Nanobody variants against a plant tRNA methyltransferase

An aspartate in a loop, just past the end of a helix, marks the site studied here on tRNA (guanine(26)-N(2))-dimethyltransferase from Pentapetalae. All structures and mutation effects below come from computer prediction, not from measurement.

Target sequence: MILLSPKPTCILFNKPINPFSKSNHPKPHHQNNTTPSSNHHISCKSEYKTERGLQFDVGDTFFRHESATGRDLAVLAAAIHKKANNDKLRVLDAMCGCGIRSLRYLVEADADFVLANDADDFHRSVVLSNLSAKVPRISEDGRGRRWLVTNDDANRVMMECCLRRDYFDFIDIDSFGSDSSFLRSAFEALRFGGLVYVTSTDGYTSGGHRPLQ

Starting nanobody (VHH): AVQLQASGGGFVQPGGSLRLSCAASGFTGTFYYMGWFRQAPGKEREFVSAINWGGLMTYYADSVKGRFTISRDNSKNTVYLQMNSLRAEDTATYYCAASSYGSHYYYRERGYDYWGQGTQVTVSS

Modelled complex:
């Protein structure tokens, strides 16, 4: 008898379209020094965008419209995976930002459940607003949760889900760094045969490039 | 008010094809699902096909898989049903439906909050 191989997983990488190169401006960097120090490390800004017919608020999260193709690929991968996975799709959006990928997984890939996580709880209200505008948090029959927003370290979320055996079919990791600990944690929280989608900004930009304005 | 207008029905011989259309008006945005149901005389209305937001996910009743194809054009708020290899048992009034919300009930009438008037399809030699 041959044992099944451990969690066969597919890892998809997405290269950011513009990983801060042309949109980085060498800025005059002193504008805040001449005014009283603002307590605005917390911002309540709203900034509405439309992507693929979906309106959403980016707030003050990091968002690049040039990455829309990468988000299209992630959604397509999730939809294909659902079809191949007995029509079941539980998604972890581990670094969800404003929640646009979570929203697209729910609406375009028919995800049964999305856990939208971001360690920065300043974005919580924006994510809640974006998801609730299109998808009730509780399913129409009241029997299950369609989405949940958390604001914890992604490794902790994945470890807790693993310990509860609350596995995912698809995990989205939007990493700006090279911290491979997220990949290790994702493999532990991933169902057998599940898929990890990884977006990395290590597409290398010599010179410390910054996002578009 | 939201209105759904179904068209494209008619008479066709067995083995023939028809294409149904359903245009929605009065709704801003994109429906979560659009779908087709049918009702033969003396029978309950039954699910035929559904398509989700953006069209990545399509669903079919077993009786029509491989013969019918659903598609949508969101710029026109229109759903289509291409029906090939038609059989006598496909004879029914076909109703289009749309949902502004939904997930688990794309195959049930209760999953849809807007309905068209229907278009007759008759398959007979």
């Amino acid at each position: 008898m041959i044992l099944l191989s451990p969690k066969p997983t597919c890892i998809l990488f997405n290269k950011p379209i513009n990983p801060f190169s042309k949109s980085n401006h060498p800025k005059p960097h002193h504008q805040n020094n001449t005014t009283p120090s603002s307590n605005h490390h917390i911002s309540c800004k709203s900034e509405y965008k439309t992507e693929r017919g979906l309106q959403f608020d980016v707030g003050d999260t990091f968002f690049r419209h040039e990455s829309a193709t990468g988000r299209d690929l992630a959604v397509l991968a999730a939809a294909i995976h659902k079809k191949a996975n007995n029509d079941k799709l539980r998604v972890l959006d581990a670094m969800c930002g404003c929640g646009i990928r979570s929203l697209r997984y729910l609406v375009e890939a028919d995800a049964d459940f999305v856990l939208a996580n971001d360690a920065d709880d300043f974005h919580r209200s924006v994510v809640l607003s974006n998801l609730s505008a299109k998808v009730p948090r509780i399913s129409e029959d009241g029997r299950g949760r369609r989405w949940l927003v958390t604001n914890d370290d992604a490794n902790r979320v994945m470890m807790e889900c693993c310990l509860r055996r609350d596995y995912f079919d698809f995990i989205d990791i939007d990493s700006f760094g090279s911290d491979s600990s997220f990949l290790r944690s994702a493999f532990e929280a991933l169902r057998f045969g599940g898929l990890v989608y990884v977006t990395s900004t290590d597409g290398y930009t010599s010179g410390g490039h910054r996002p578009l304005q | 008010a939201v209105q759904l207008q179904a068209s494209g029905g008619g008479f066709v011989q067995p083995g023939g094809s028809l294409r149904l259309s359903c245009a929605a008006s009065g709704f801003t945005g994109t429906f979560y699902y659009m779908g087709w149901f049918r009702q033969a005389p003396g029978k309950e209305r039954e699910f035929v096909s559904a398509i989700n937001w953006g069209g990545l996910m399509t669903y079919y009743a077993d009786s029509v898989k491989g013969r019918f194809t659903i598609s949508r054009d969101n710029s026109k708020n229109t759903v289509y049903l291409q029906m090939n290899s038609l059989r006598a048992e496909d004879t029914a009034t076909y109703y289009c439906a749309a949902s502004s919300y939904g997930s688990h009930y794309y195959y049930r009438e209760r999953g849809y909050d807007y309905w068209g008037q229907g278009t007759q399809v008759t398959v007979s030699s």

Residues are numbered sequentially along each chain, not by an antibody scheme. At the start, that aspartate, target D110, accepts hydrogen bonds from binder Y33, N52 and Y59. Binder W53, L56 and M57 lie against nearby helices, while CDR3 reaches target E140 and D141. Each variant is made from the best design so far and compared with it.

1. What does Y105→N in CDR3 do? Result: Predicted affinity increases. The tyrosine lies against target D141 and hydrogen-bonds to it, whereas asparagine only grazes E140 and D141. These weaker contacts do not explain the gain. N105 is carried forward.

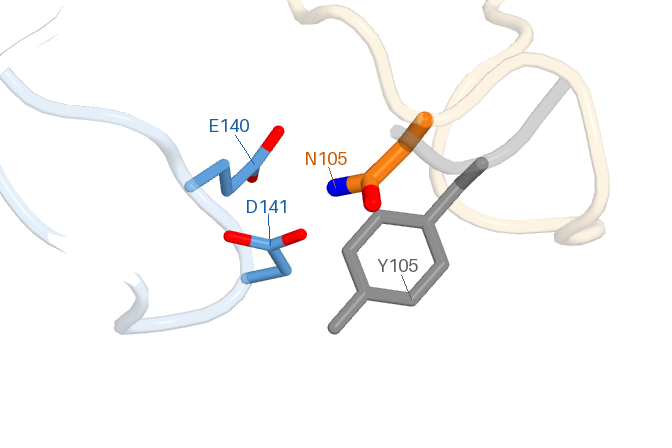
Y105→N beside target E140 and D141, with the old side chain gray, the new one orange and target residues blue. Only one of the repeated predictions is pictured each time, with dashes for its possible hydrogen bonds; only those that persist from model to model count as bonds in the text.

2. How does Y59→H in CDR2 fare? Result: The variant ranks far worse and is set aside. The tyrosine hydrogen-bonds to target D110, and with histidine the nanobody cannot be placed reliably. The shorter side chain may be unable to reach the carboxylate.

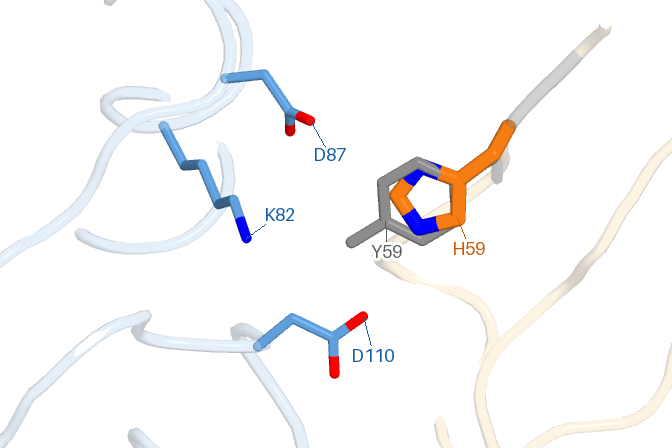
Y59→H overlaid on the earlier pose, near target K82, D87 and D110.

3. What if N52→G in CDR2 comes with H104→S in CDR3? Result: Predicted affinity is much lower, and neither mutation is kept. Binder N52 hydrogen-bonds to target D110 and the backbone of V107 and E108. Binder H104 hydrogen-bonds to target K82 and rests against D112 and R146. The smaller residues probably give up these contacts, but no dependable complex emerges, and either mutation could be responsible.

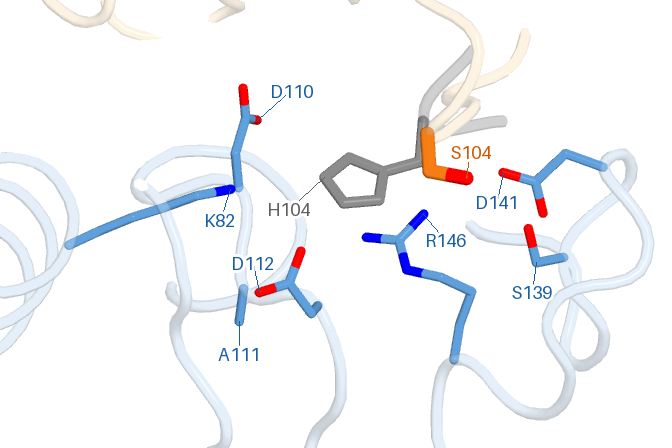
H104→S overlaid on the earlier pose, near target K82, D112 and R146.

4. What follows from Y33→K in CDR1? Result: Predicted affinity is essentially unchanged, and Y33 stays. The tyrosine touches and hydrogen-bonds to target D110, while lysine finds no lasting partner despite its positive charge. Binder Y106 takes up similar contacts with D110, which may offset the loss.

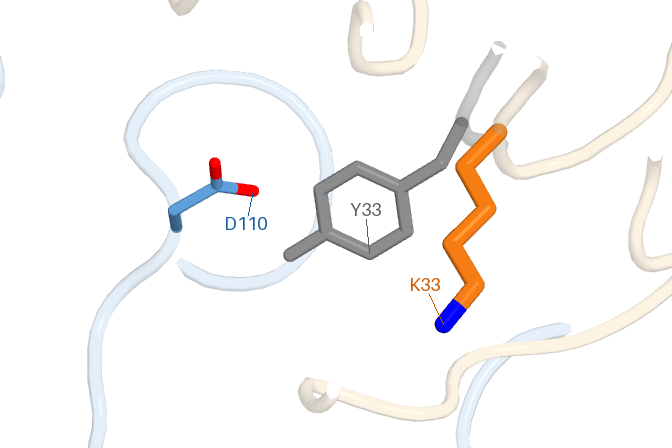
Y33→K beside target D110.

5. How do Y32→L in CDR1 and N105→A in CDR3 perform together? Result: The pair is predicted to boost binding, and both are retained. Binder Y32 hydrogen-bonds to the backbone of target L106 and touches V107. Leucine gives up that bond and nestles against V107 and K134, whose nonpolar portions plausibly suit it. Binder A105 only brushes target D141. Elsewhere, binder L56 gains contact with target L76, and binder W53 leaves V107. The two mutations' contributions cannot be separated.

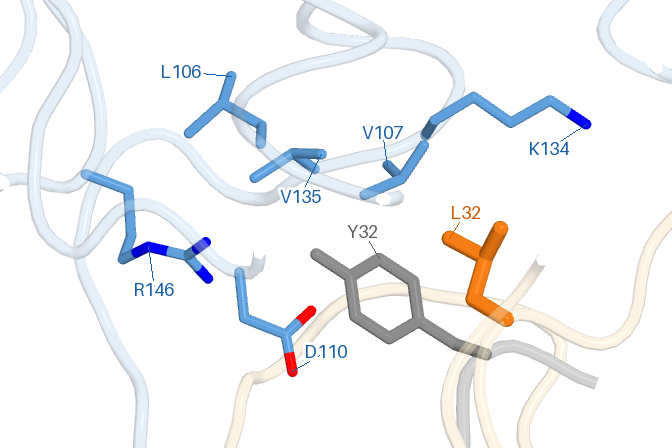
Y32→L among target L106, V107 and K134.

6. What happens with Y59→L in CDR2? Result: Predicted affinity decreases sharply, so Y59 remains. Leucine has no group to replace the tyrosine's hydrogen bond to target D110, which may be why the variant has no trustworthy binding geometry.

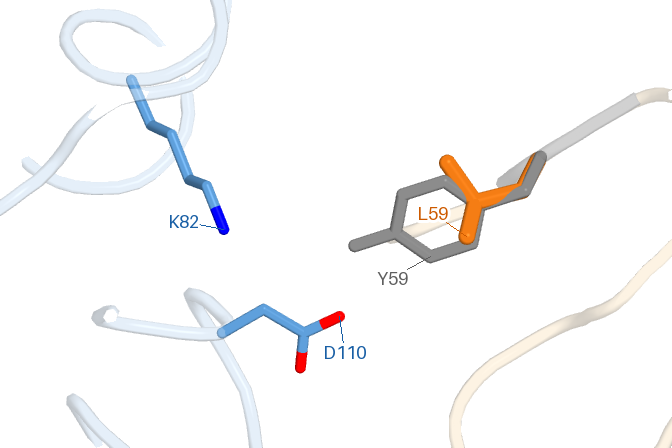
Y59→L overlaid on the earlier pose, near target K82 and D110.

7. What about Y33→N in CDR1 with G102→M in CDR3? Result: This variant is predicted to bind far worse and is dropped. Beforehand, binder Y33 hydrogen-bonds to target D110, and the backbone of binder G102 bonds to target R146 and the K134 backbone. The new arrangement is uncertain. Asparagine may fall short of D110, or methionine may crowd the loop, but neither is tested alone.

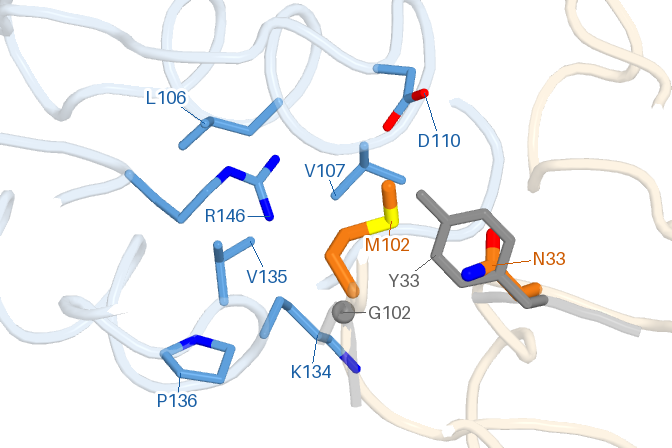
G102→M and Y33→N with target D110, K134 and R146.

8. What is the effect of Y33→R in CDR1? Result: Predicted affinity is higher, and R33 joins the design. A salt bridge to target D110 replaces the tyrosine's hydrogen bond and packing, and binder N52 gains contact with target E108. Since lysine brings no gain here, arginine's reach and forked, charged tip probably matter beyond charge alone.

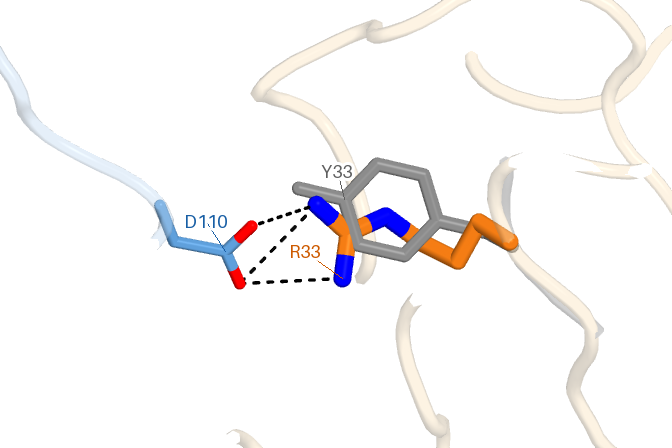
Y33→R beside target D110.

9. Where does N52→D in CDR2 rank? Result: It ranks much worse, and N52 is kept. The asparagine hydrogen-bonds to target D110 and the backbone of V107 and E108, while the variant yields no convincing complex. Aspartate has a similar shape, but it lacks the amide's donor hydrogens and would likely be repelled by D110 and E108.

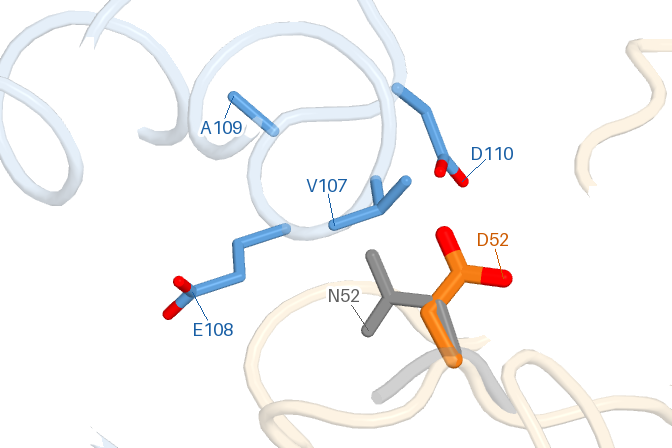
N52→D overlaid on the earlier pose, near target V107, E108 and D110.

10. How does the design respond to Y59→W in CDR2? Result: The mutation is predicted to diminish binding greatly and is discarded. Tryptophan still touches target D110 but makes no hydrogen bond to it. Binder N52 also loses its hold on D110, and binder M57 parts from target K82, suggesting that the larger ring unsettles its neighbors.

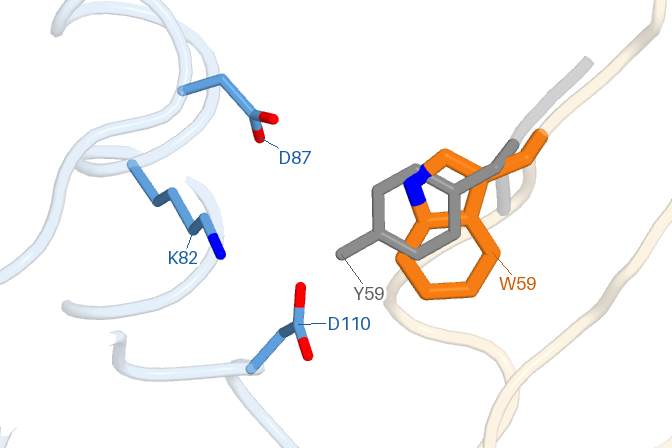
Y59→W near target K82, D87 and D110.

11. What comes of M57→D in CDR2? Result: Predicted affinity is far lower, so M57 stays. Methionine fits against target A79, K82, K83, A109 and D110, and with aspartate the nanobody's position is unresolved. A short, charged side chain probably suits the alanines and lysine stems poorly, and it may also repel D110.

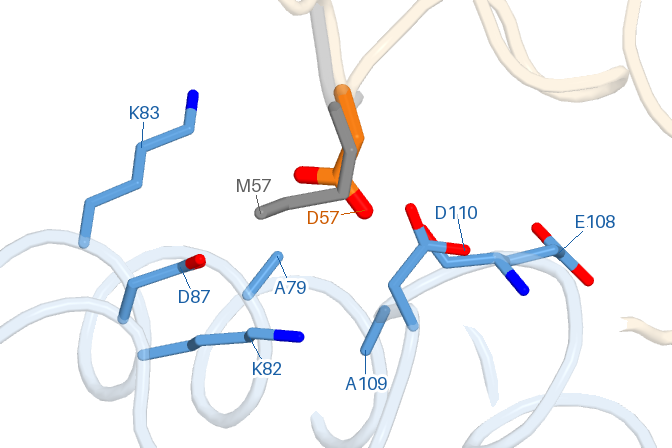
M57→D overlaid on the earlier pose, near target A79, K82, K83 and D110.

12. What do T30→R in CDR1 and G102→L in CDR3 do jointly? Result: The variant ranks worse and is not pursued. Binder T30 hydrogen-bonds to the backbone of target G53, which arginine merely skims. Binder L102 preserves the glycine's backbone bonds and adds contact with target V107 and V135, and binder W53 also meets V107. However, binder N52 loses its hydrogen bonds to target E108 and D110, along with its packing on E108. The losses may outweigh the added packing, though neither mutation can be singled out.

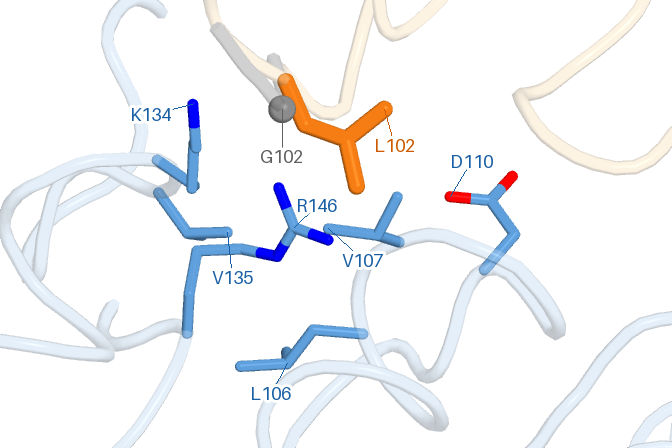
G102→L among target V107, K134, V135 and R146.

13. How does S103→Y in CDR3 compare? Result: The variant is predicted to bind better and becomes the best design so far. Serine hardly reaches target E140 and R146, whereas the tyrosine lies against E140. Binder Y101 now meets target A133 and K134, and binder H104 hydrogen-bonds to target S139. This broader CDR3 contact seems to outweigh a lost hydrogen bond between binder N52 and target D110.

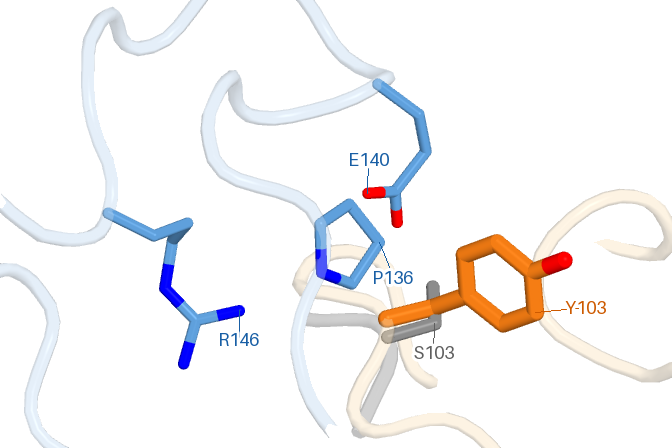
S103→Y near target P136, E140 and R146.

14. What does L32→W in CDR1 bring? Result: Predicted affinity decreases steeply, and L32 is retained. Leucine sits against target V107 and K134, but the tryptophan variant cannot be positioned with confidence. As tyrosine is also accommodated here, the likely obstacle is the bulk of the double ring.

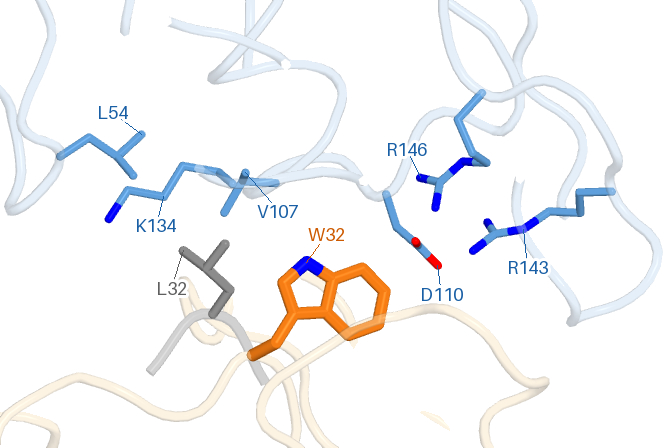
L32→W near target L54, V107 and K134.

15. What if CDR2 carries M57→F? Result: Predicted affinity is lower, and the mutation is left out. Phenylalanine touches the same target residues as methionine, yet binder L56 loses contact with target V75 and L76, and binder H104 loses its hydrogen bond to target D112. The rigid ring may fit only by shifting the nanobody.

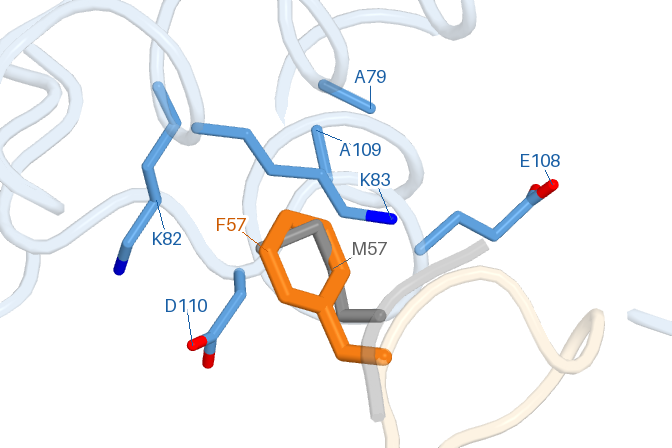
M57→F among target A79, K82, K83, A109 and D110.

16. How does M57→Q in CDR2 turn out? Result: It is predicted to bind much worse, so methionine stays. No reliable structure shows whether glutamine keeps the contacts around target A79 and A109. It resembles methionine in length and flexibility, which points to its polar amide as the probable cause.

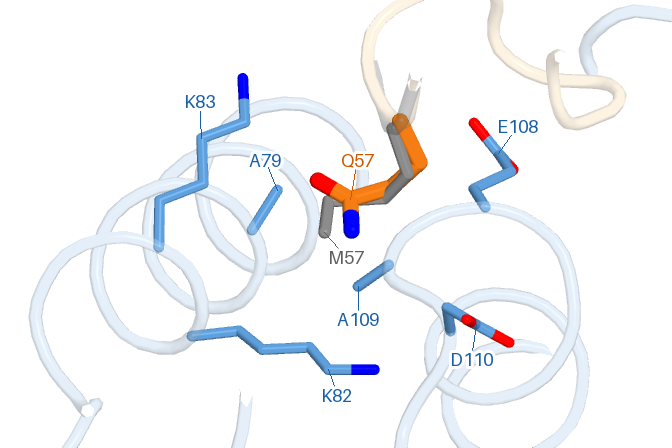
M57→Q overlaid on the earlier pose, near target A79, K83 and A109.

The best design overall is variant 13, which ranks far better than the start and differs from it by Y32→L, Y33→R, S103→Y and Y105→A.

Final sequence: AVQLQASGGGFVQPGGSLRLSCAASGFTGTFLRMGWFRQAPGKEREFVSAINWGGLMTYYADSVKGRFTISRDNSKNTVYLQMNSLRAEDTATYYCAASSYGYHAYYRERGYDYWGQGTQVTVSS

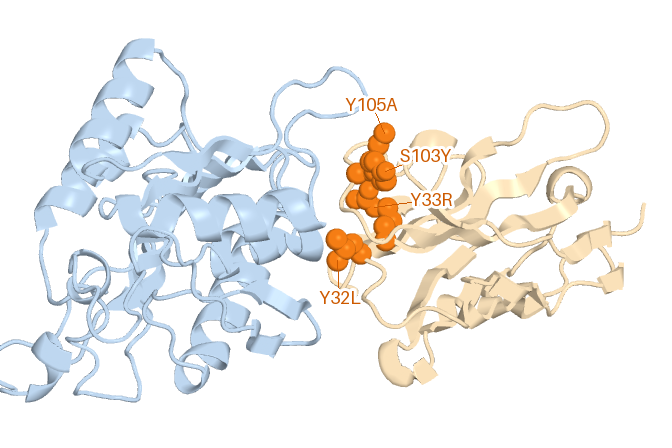
The final complex, with the target pale blue, the binder pale orange and side chains that differ from the start as orange spheres.

What does this target want from a binder? Around target D110, the predictions favor a salt bridge from binder R33 and a hydrogen bond from binder Y59. They also prefer asparagine to aspartate at binder position 52, although its bond to D110 is absent from the final model. Along the helices they favor nonpolar side chains: binder L32 against target V107 and K134, binder W53 against target L54 and E108, binder L56 against target V75, L76 and A79, and the flexible binder M57 against target A79 and A109. In CDR3, the favored design has G102 making backbone bonds to target K134 and R146, while binder Y103, H104 and a small A105 meet the target loop from S139 to R146.

The predictions argue against replacing binder Y59 with histidine, leucine or tryptophan, placing an acidic side chain near target D110, putting tryptophan at binder position 32, or making binder position 57 polar. Phenylalanine at 57 carries a smaller predicted cost.